A lysine juts from a loop of this bacterial cold-shock DNA-binding domain, beside a sheet rich in aromatic side chains. An antibody Fv was modelled against that site and altered one trial at a time. Every complex and binding outcome here was computed rather than measured.

Target: MEQGKVKWFNADKGFGFIEREGGEDVFVHFSAIQIDGFKSLDEGQSVTFEVEQGQRGPQATNVQKA

Starting Fv: VH: EVHLLESGGNLVQPGGSLRLSCAASGFTFDDYILSWVRQAPGKGLEWVSGVVIFSGKIDYADAVKGRFTITRDNSKNTLYLQMNSLRAEDTAIYYCAKGDTSLGLSGFDSWGQGTLVTVSS VL: DIQMTQSPSSLSASVGDRVTITCQASQDIYDLLAWYQQKPGKAPELRIYDAKSLHTGVPSRFSGSGSGTDFTFTISSLQPEDIATYYCQQDNELPFTFGPGTKVDIK

Modelled complex:
Amino acid sequence: MEQGKVKWFNADKGFGFIEREGGEDVFVHFSAIQIDGFKSLDEGQSVTFEVEQGQRGPQATNVQKA
Amino acid sequence: EVHLLESGGNLVQPGGSLRLSCAASGFTFDDYILSWVRQAPGKGLEWVSGVVIFSGKIDYADAVKGRFTITRDNSKNTLYLQMNSLRAEDTAIYYCAKGDTSLGLSGFDSWGQGTLVTVSS
Amino acid sequence: DIQMTQSPSSLSASVGDRVTITCQASQDIYDLLAWYQQKPGKAPELRIYDAKSLHTGVPSRFSGSGSGTDFTFTISSLQPEDIATYYCQQDNELPFTFGPGTKVDIK
């Protein structure tokens, strides 16, 4: 379980990146967001998440607003 | 493998109408961007119209708003561009292009070969 | 709408030279920038996505850099097959606008 802040999230395209202290930015796809209703994040939002290695590098799973 | 095939390009008179088709295959239709991009002879690329599947948003370049309409037929995996009130400056090769949003890629990673539209008296 | 500019509009260089093309967006597009190569009579081909990432199969002499509003495309050692027109494009927001292009020739 890691913490980070949303670097940016494109609500139209459904993806973005989370920045974390001391690591690579983590790709977040809308399908990983654990929110009822429309799955989106706001720039600067604090989040908790888990990291997997995906096809393009580190990718977030189980993303929740902190 | 992604495949895009445009058709419907033709010679038409100013004020005329034309419908372009882009037959698409080789990808799932649940998370992508599909667009029409044109290029007038000797000129640069111009984005014309497109749809972002995740949001459902459709938009048009100012130059074609009110004259062009983009539609999809999901049963045929086909994107259409209805072009009305055609003008000489609409003369171009029209490309169909696809972007993959499931992997967070920017840009269009797949393009068709294009179809030529000529608007001339 | 986001306006895209490119510099230079054209250039000529020798085989083996480093070639640099710049692209500017009228507002922040984060990393949502692509670079295309287009040869005469052909459809454009994606070379760089997300400002800095090489598309599959693209030679390592191609690279991209930048973020926000200012972006650079570099060919580290120009080859004869790199003669083409190069375009940047933002896809942060609709309409997904292209830069005006840069023609690259061998002198």

Numbering runs sequentially along each chain. Binder residues carry a VH or VL label, and all others belong to the target. That lysine, Lys13, initially lay among VH Ile33, Val52, Phe54 and Thr101 and formed a salt bridge with VL Asp91. Each trial was compared with the parent sequence, the best design up to that point.

## Trial 1: VH F54K + VL Y30W

Against the parent sequence, the VH F54K + VL Y30W variant lost on predicted affinity. In CDR-H2, VH Phe54 had nestled against the Ala11–Gly14 stretch, Phe30 and Phe38, while VL Tyr30 in CDR-L1 rested on Trp8. The variant could not be placed reliably. Lysine plausibly suited that aromatic niche poorly, though either swap could have been responsible.

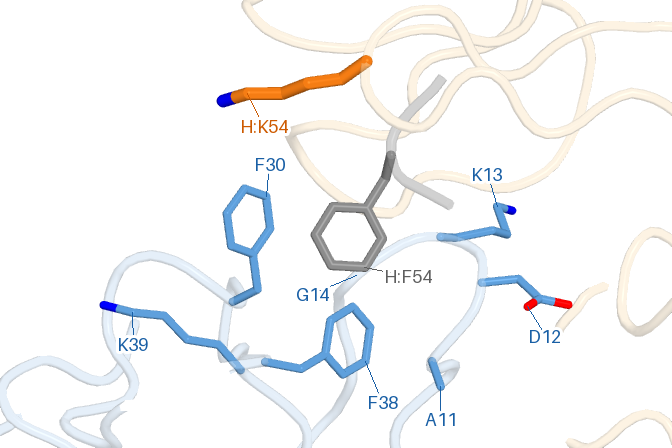
VH F54K overlaid on the earlier pose near Lys13, Phe30 and Phe38, with the old side chain gray, the new one orange and target residues blue. Dashes in these pictures mark polar contacts in a single prediction; the text follows the consensus of the predictions, so the two can differ.

## Trial 2: VH S102I + VL Y30K

Once VH S102I + VL Y30K was made, the predicted interaction was strengthened. VH Ile102 in CDR-H3 only grazed Phe27 and His29, as serine had, and VL Lys30 took over tyrosine's contact with Trp8. Lysine can lie favorably along an aromatic ring, but the unchanged contacts did not explain the gain. Both swaps were carried forward.

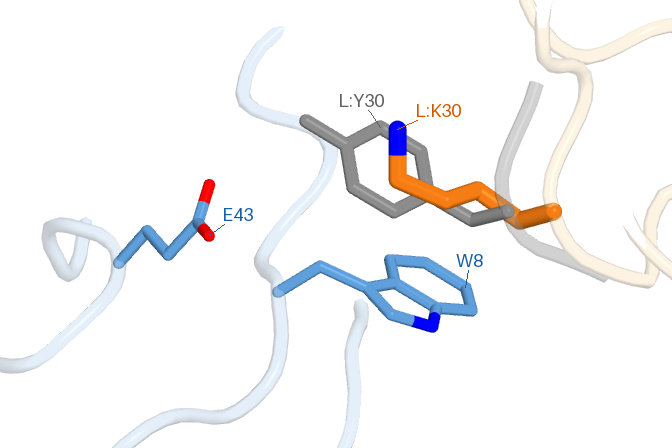
VL Y30K with Trp8 and Glu43.

## Trial 3: VH L103Y

With VH L103Y, computed affinity was lowered relative to the parent sequence. This CDR-H3 leucine had leaned on Gln55 and hydrogen-bonded to Arg56 through its backbone. The tyrosine variant had no dependable pose, perhaps because a large ring fitted less comfortably beside that target loop.

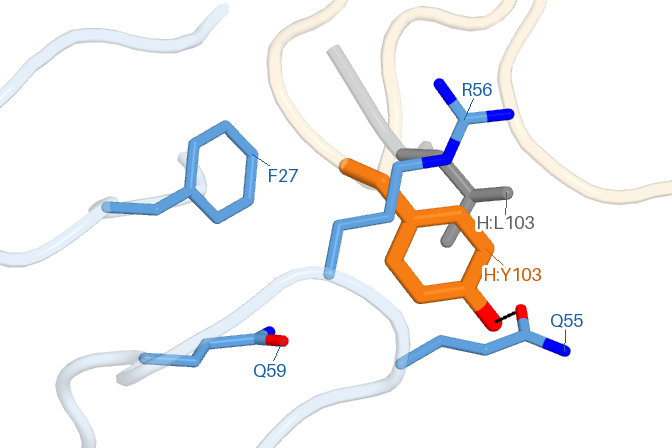
VH L103Y with Phe27, Gln55 and Arg56.

## Trial 4: VH F54W + L103F

Carrying VH F54W + L103F, the binder was predicted to attach less firmly. VH Phe103 kept leucine's contacts. VH Trp54 hydrogen-bonded to the backbone of Asp12 and Lys13 but left Ala11, and VH Ser55 lost a bond to the Asp12 backbone. Even with another new bond, from the VH Leu105 backbone to Lys13, the bulkier pair did not pay off.

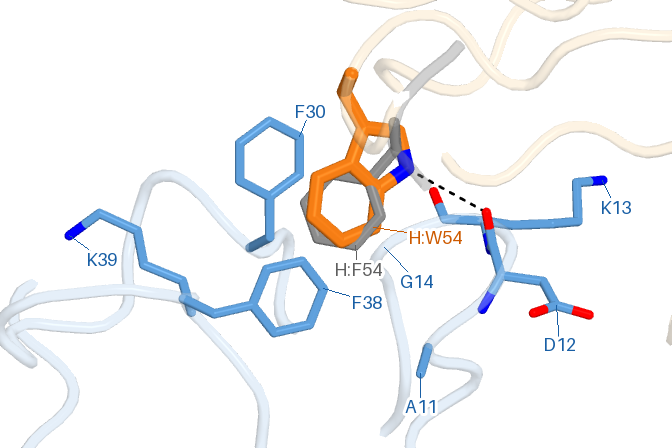
VH F54W with Ala11–Gly14, Phe30 and Phe38.

## Trial 5: VH T101D + VL D50Y

With VH T101D + VL D50Y, the modelled association seemed to deteriorate. VH Thr101 in CDR-H3 had touched Lys13 and Phe15, and VL Asp50 in CDR-L2 had paired with Arg56. No trustworthy pose emerged. Placing a charge beside Phe15 or removing arginine's acidic partner could each have been costly.

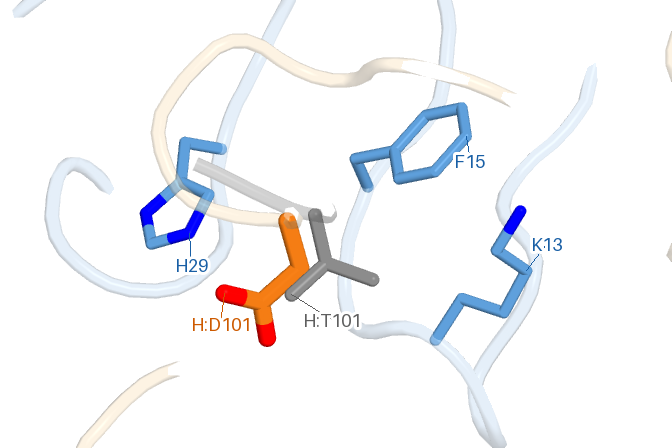
VH T101D with Lys13, Phe15 and His29.

## Trial 6: VL L32F

Edited by VL L32F, the binder was expected to bind less strongly. The CDR-L1 leucine had sat against Trp8 and Phe15. Phenylalanine kept both and reached Asn10 and Lys13, while VH Phe54 lost touch with Ala11. The larger ring may have nudged the interface out of its preferred fit.

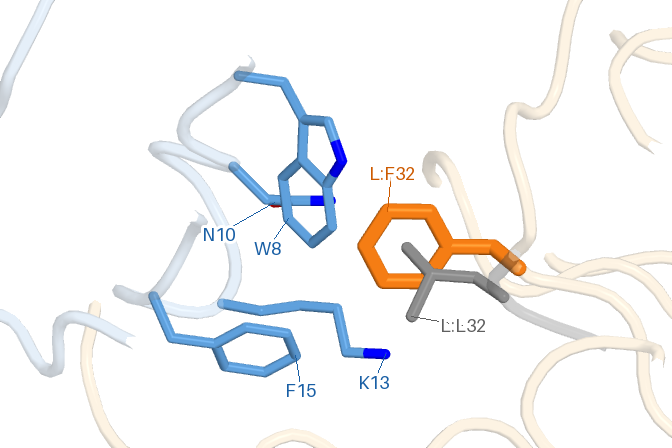
VL L32F with Trp8, Asn10, Lys13 and Phe15.

## Trial 7: VH V52T

The VH V52T variant roughly tied with the parent sequence on predicted affinity. The CDR-H2 valine had touched Lys13, whereas the similarly sized, more polar threonine touched Asp12. VH Ile102 settled against His29 and VL Asp91 against Lys13, but VH Phe54 slipped off Lys13 and Gly14, and VH Ser55 lost a bond to Asp12. These shifts apparently cancelled, and valine stayed.

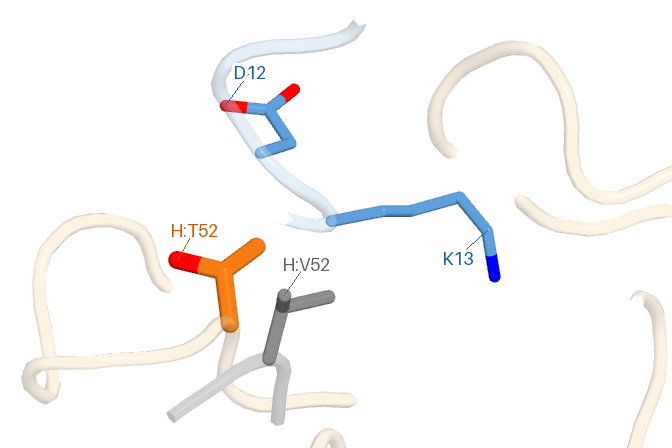
VH V52T with Asp12 and Lys13.

## Trial 8: VL D91K

Once VL D91K was made, the predicted interaction was severely undermined. This CDR-L3 aspartate had held Lys13 with a salt bridge and a backbone hydrogen bond. The variant could not be positioned with confidence, most likely because the swap turned attraction into repulsion between like charges.

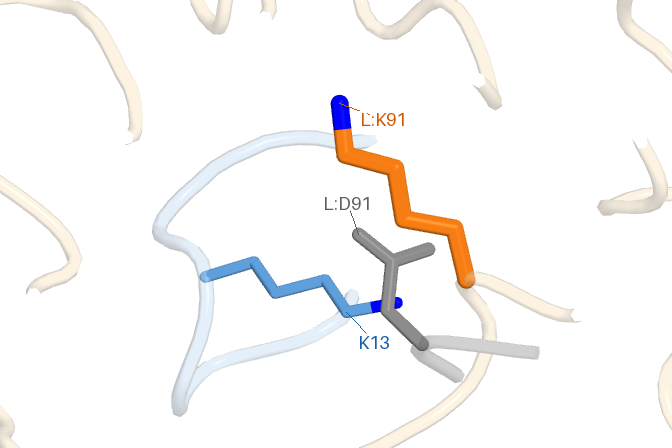
VL D91K with Lys13.

## Trial 9: VH F54Y

With VH F54Y, computed affinity was raised. Tyrosine kept phenylalanine's contacts with Ala11, Lys13, Gly14, Phe30 and Phe38, also touched Asp12, and hydrogen-bonded to the Lys39 backbone. Its hydroxyl probably supplied a polar anchor without disturbing the ring's fit. VH Tyr54 joined the parent sequence.

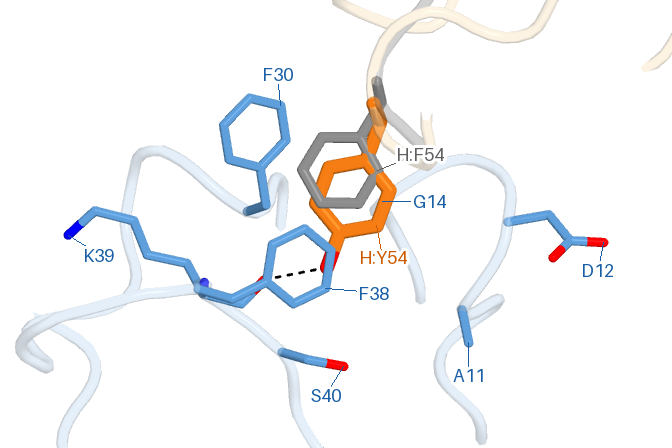
VH F54Y with Ala11, Asp12, Phe30, Phe38 and Lys39.

## Trial 10: VH S55N + G104Q

Carrying VH S55N + G104Q, the binder was predicted to hold the target less firmly. In CDR-H2, VH Asn55 traded serine's hydrogen bonds with Asp12 for one to the Ala11 backbone and a contact with Phe38. In CDR-H3, VH Gln104 lost glycine's backbone bond to Arg56. VH Leu105 gained contacts with Lys13, Phe15 and Phe17, but VH Val52 left Lys13 and VL Leu32 left Trp8. Small residues may have let these loops approach more closely.

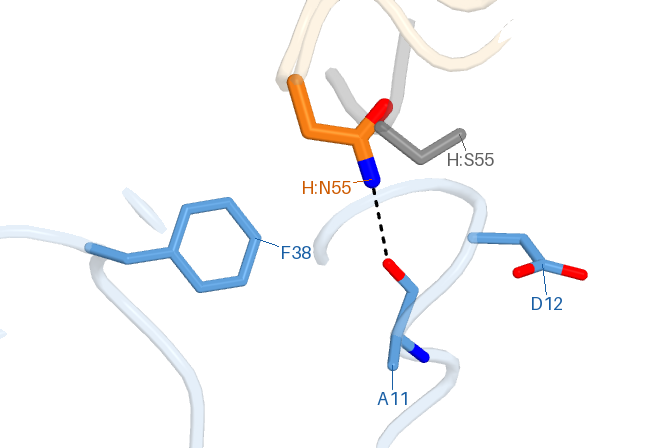
VH S55N with Ala11, Asp12 and Phe38.

## Trial 11: VH Y54W + S55A

With VH Y54W + S55A, the modelled association seemed to deteriorate sharply. VH Trp54 again bonded to the backbone of Asp12 and Lys13, but gave up Phe38 and Lys39. VH Ala55, lacking serine's hydroxyl, made no lasting contact. VH Thr101 also left Phe15 and VL Asp91 lost its backbone bond to Lys13, suggesting that the disturbance spread beyond CDR-H2.

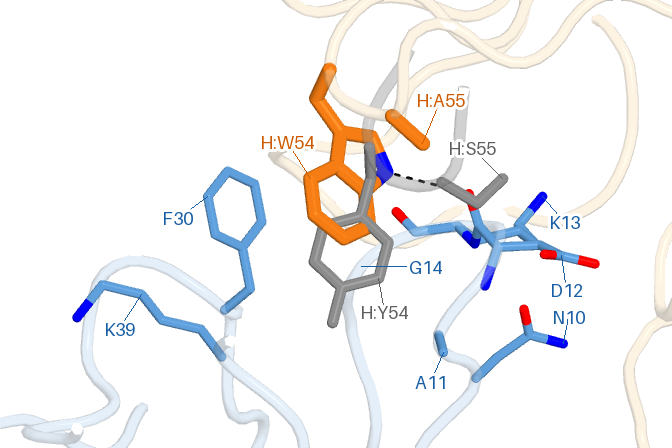
VH Y54W + S55A with Ala11–Gly14, Phe30 and Lys39.

## Trial 12: VH Y54G + S106Y

Edited by VH Y54G + S106Y, the binder was expected to bind far less strongly. Glycine removed the ring that had spanned the niche by Phe30 and Phe38, while tyrosine added bulk in CDR-H3, where VH Ser106 had merely brushed Lys13. With no reliable pose, the emptied niche was a likely but unproven cause.

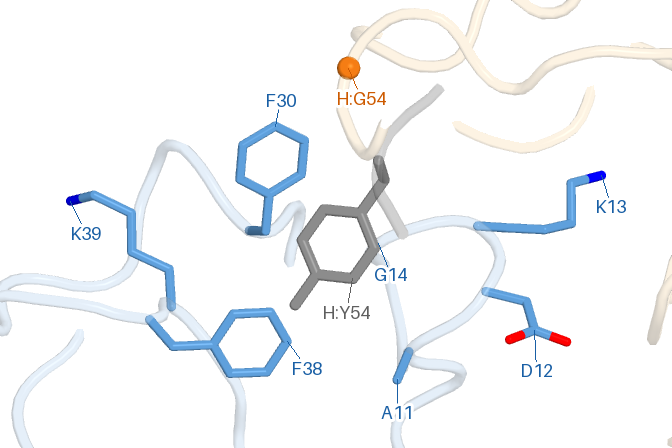
VH Y54G with Ala11–Gly14, Phe30, Phe38 and Lys39.

## Trial 13: VH V52I + VL F96Y

Against the parent sequence, the VH V52I + VL F96Y variant won on predicted affinity. VH Ile52 touched Asp12 in place of Lys13. In CDR-L3, VL Tyr96 skimmed Lys13 where phenylalanine had made no consistent contact, and VL Asp91 nestled against that lysine. A snugger fit around this loop may have helped, though threonine had made a similar shift without benefit. Both swaps were kept, with neither individually credited.

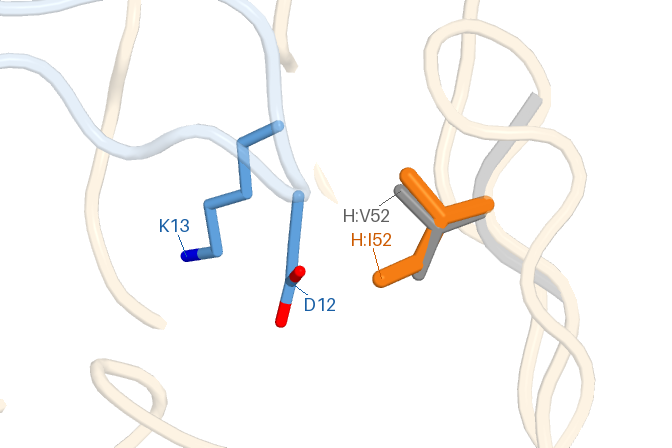
VH V52I with Asp12 and Lys13.

## Trial 14: VH Y54Q + VL D91E

Once VH Y54Q + VL D91E was made, the predicted interaction was badly undermined. Of tyrosine's partners, VH Gln54 kept only Phe30. The longer VL Glu91 preserved the salt bridge to Lys13 but lost aspartate's backbone bond and close packing. VH Asp31 also released His29, and VH Ser55 loosened from Asp12. Keeping the charge pair was apparently not enough.

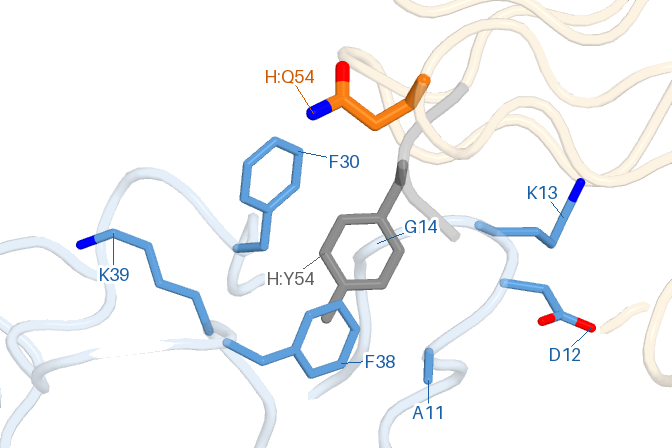
VH Y54Q with Ala11–Gly14, Phe30, Phe38 and Lys39.

## Trial 15: VH I52K + Y54W

With VH I52K + Y54W, computed affinity was greatly lowered. VH Lys52 touched Asp12, as isoleucine had, without forming a salt bridge. VH Trp54 abandoned the niche and only grazed Asp12 and Lys13. VL Leu32 and Asn92 gained contacts with Asn10, but VH Asp31 and Ser55 lost bonds to His29 and Asp12. Together, the longer side chains may have unseated CDR-H2.

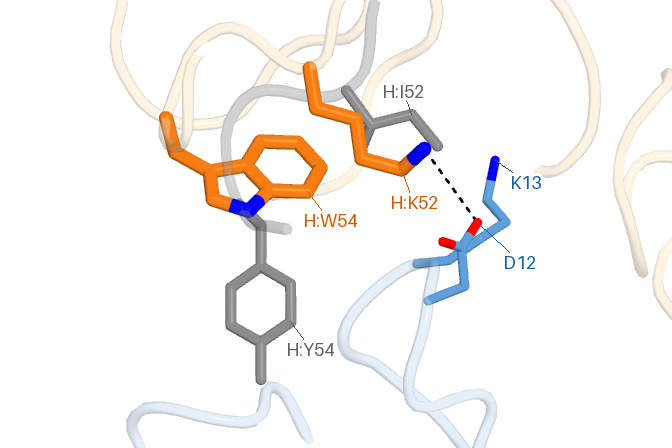
VH I52K + Y54W with Asp12 and Lys13, the old binder overlaid on the new pose.

## Trial 16: VH L105P + VL Y96P

Carrying VH L105P + VL Y96P, the binder was predicted to attach far less firmly. VH Pro105 pressed against Phe15 and Arg56, which leucine had only brushed, while VL Pro96 lost tyrosine's light contact with Lys13. VH Thr101 and Ile102 engaged His29, but VH Asp31 lost its bond there, and VH Gly104 lost its bond to Arg56. Proline restricts the backbone, so either CDR3 loop may have been distorted.

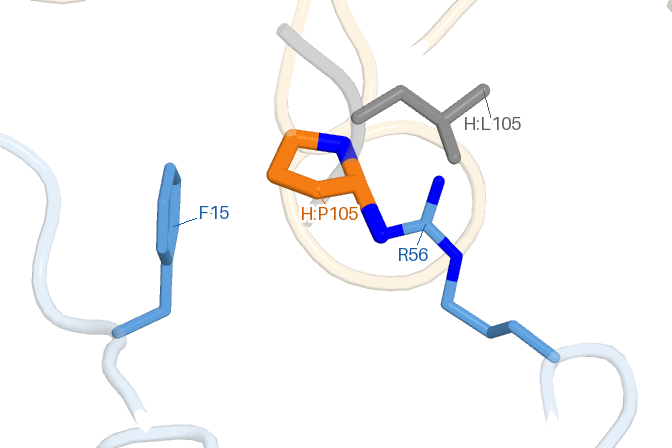
VH L105P with Phe15 and Arg56.

## What the target wanted

The best design came from trial 13 and carried VH V52I + F54Y + S102I and VL Y30K + F96Y. Its predicted binding was far better than the starting design's, with moderate confidence in the modelled interface.

Final Fv: VH: EVHLLESGGNLVQPGGSLRLSCAASGFTFDDYILSWVRQAPGKGLEWVSGVIIYSGKIDYADAVKGRFTITRDNSKNTLYLQMNSLRAEDTAIYYCAKGDTILGLSGFDSWGQGTLVTVSS VL: DIQMTQSPSSLSASVGDRVTITCQASQDIKDLLAWYQQKPGKAPELRIYDAKSLHTGVPSRFSGSGSGTDFTFTISSLQPEDIATYYCQQDNELPYTFGPGTKVDIK

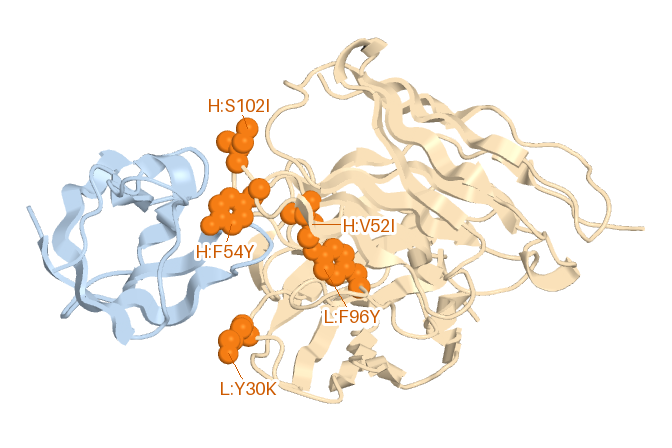
The final complex, with the target pale blue, the binder pale orange and the changed side chains as orange spheres.

The predictions favored a close fit around Asp12 and Lys13. The best-supported choices were tyrosine at VH 54, filling the niche by Phe30 and Phe38 while bonding to the Lys39 backbone, and aspartate at VL 91, opposite Lys13. VH Ser55 and Lys57 held Asp12, VH Asp31 bonded to His29, and VL Asp50 and the backbone of VH Leu103 and Gly104 secured Arg56. Against Trp8 and Phe15, leucine at VL 32 did better than phenylalanine.

The predictions disfavored a positive charge at VL 91 and extra aromatic bulk at VL 32 or VH 103. Designs also fell back with tryptophan or a nonaromatic residue at VH 54, a replacement for VH Ser55, or prolines in the CDR3 loops, although those swaps always came in pairs.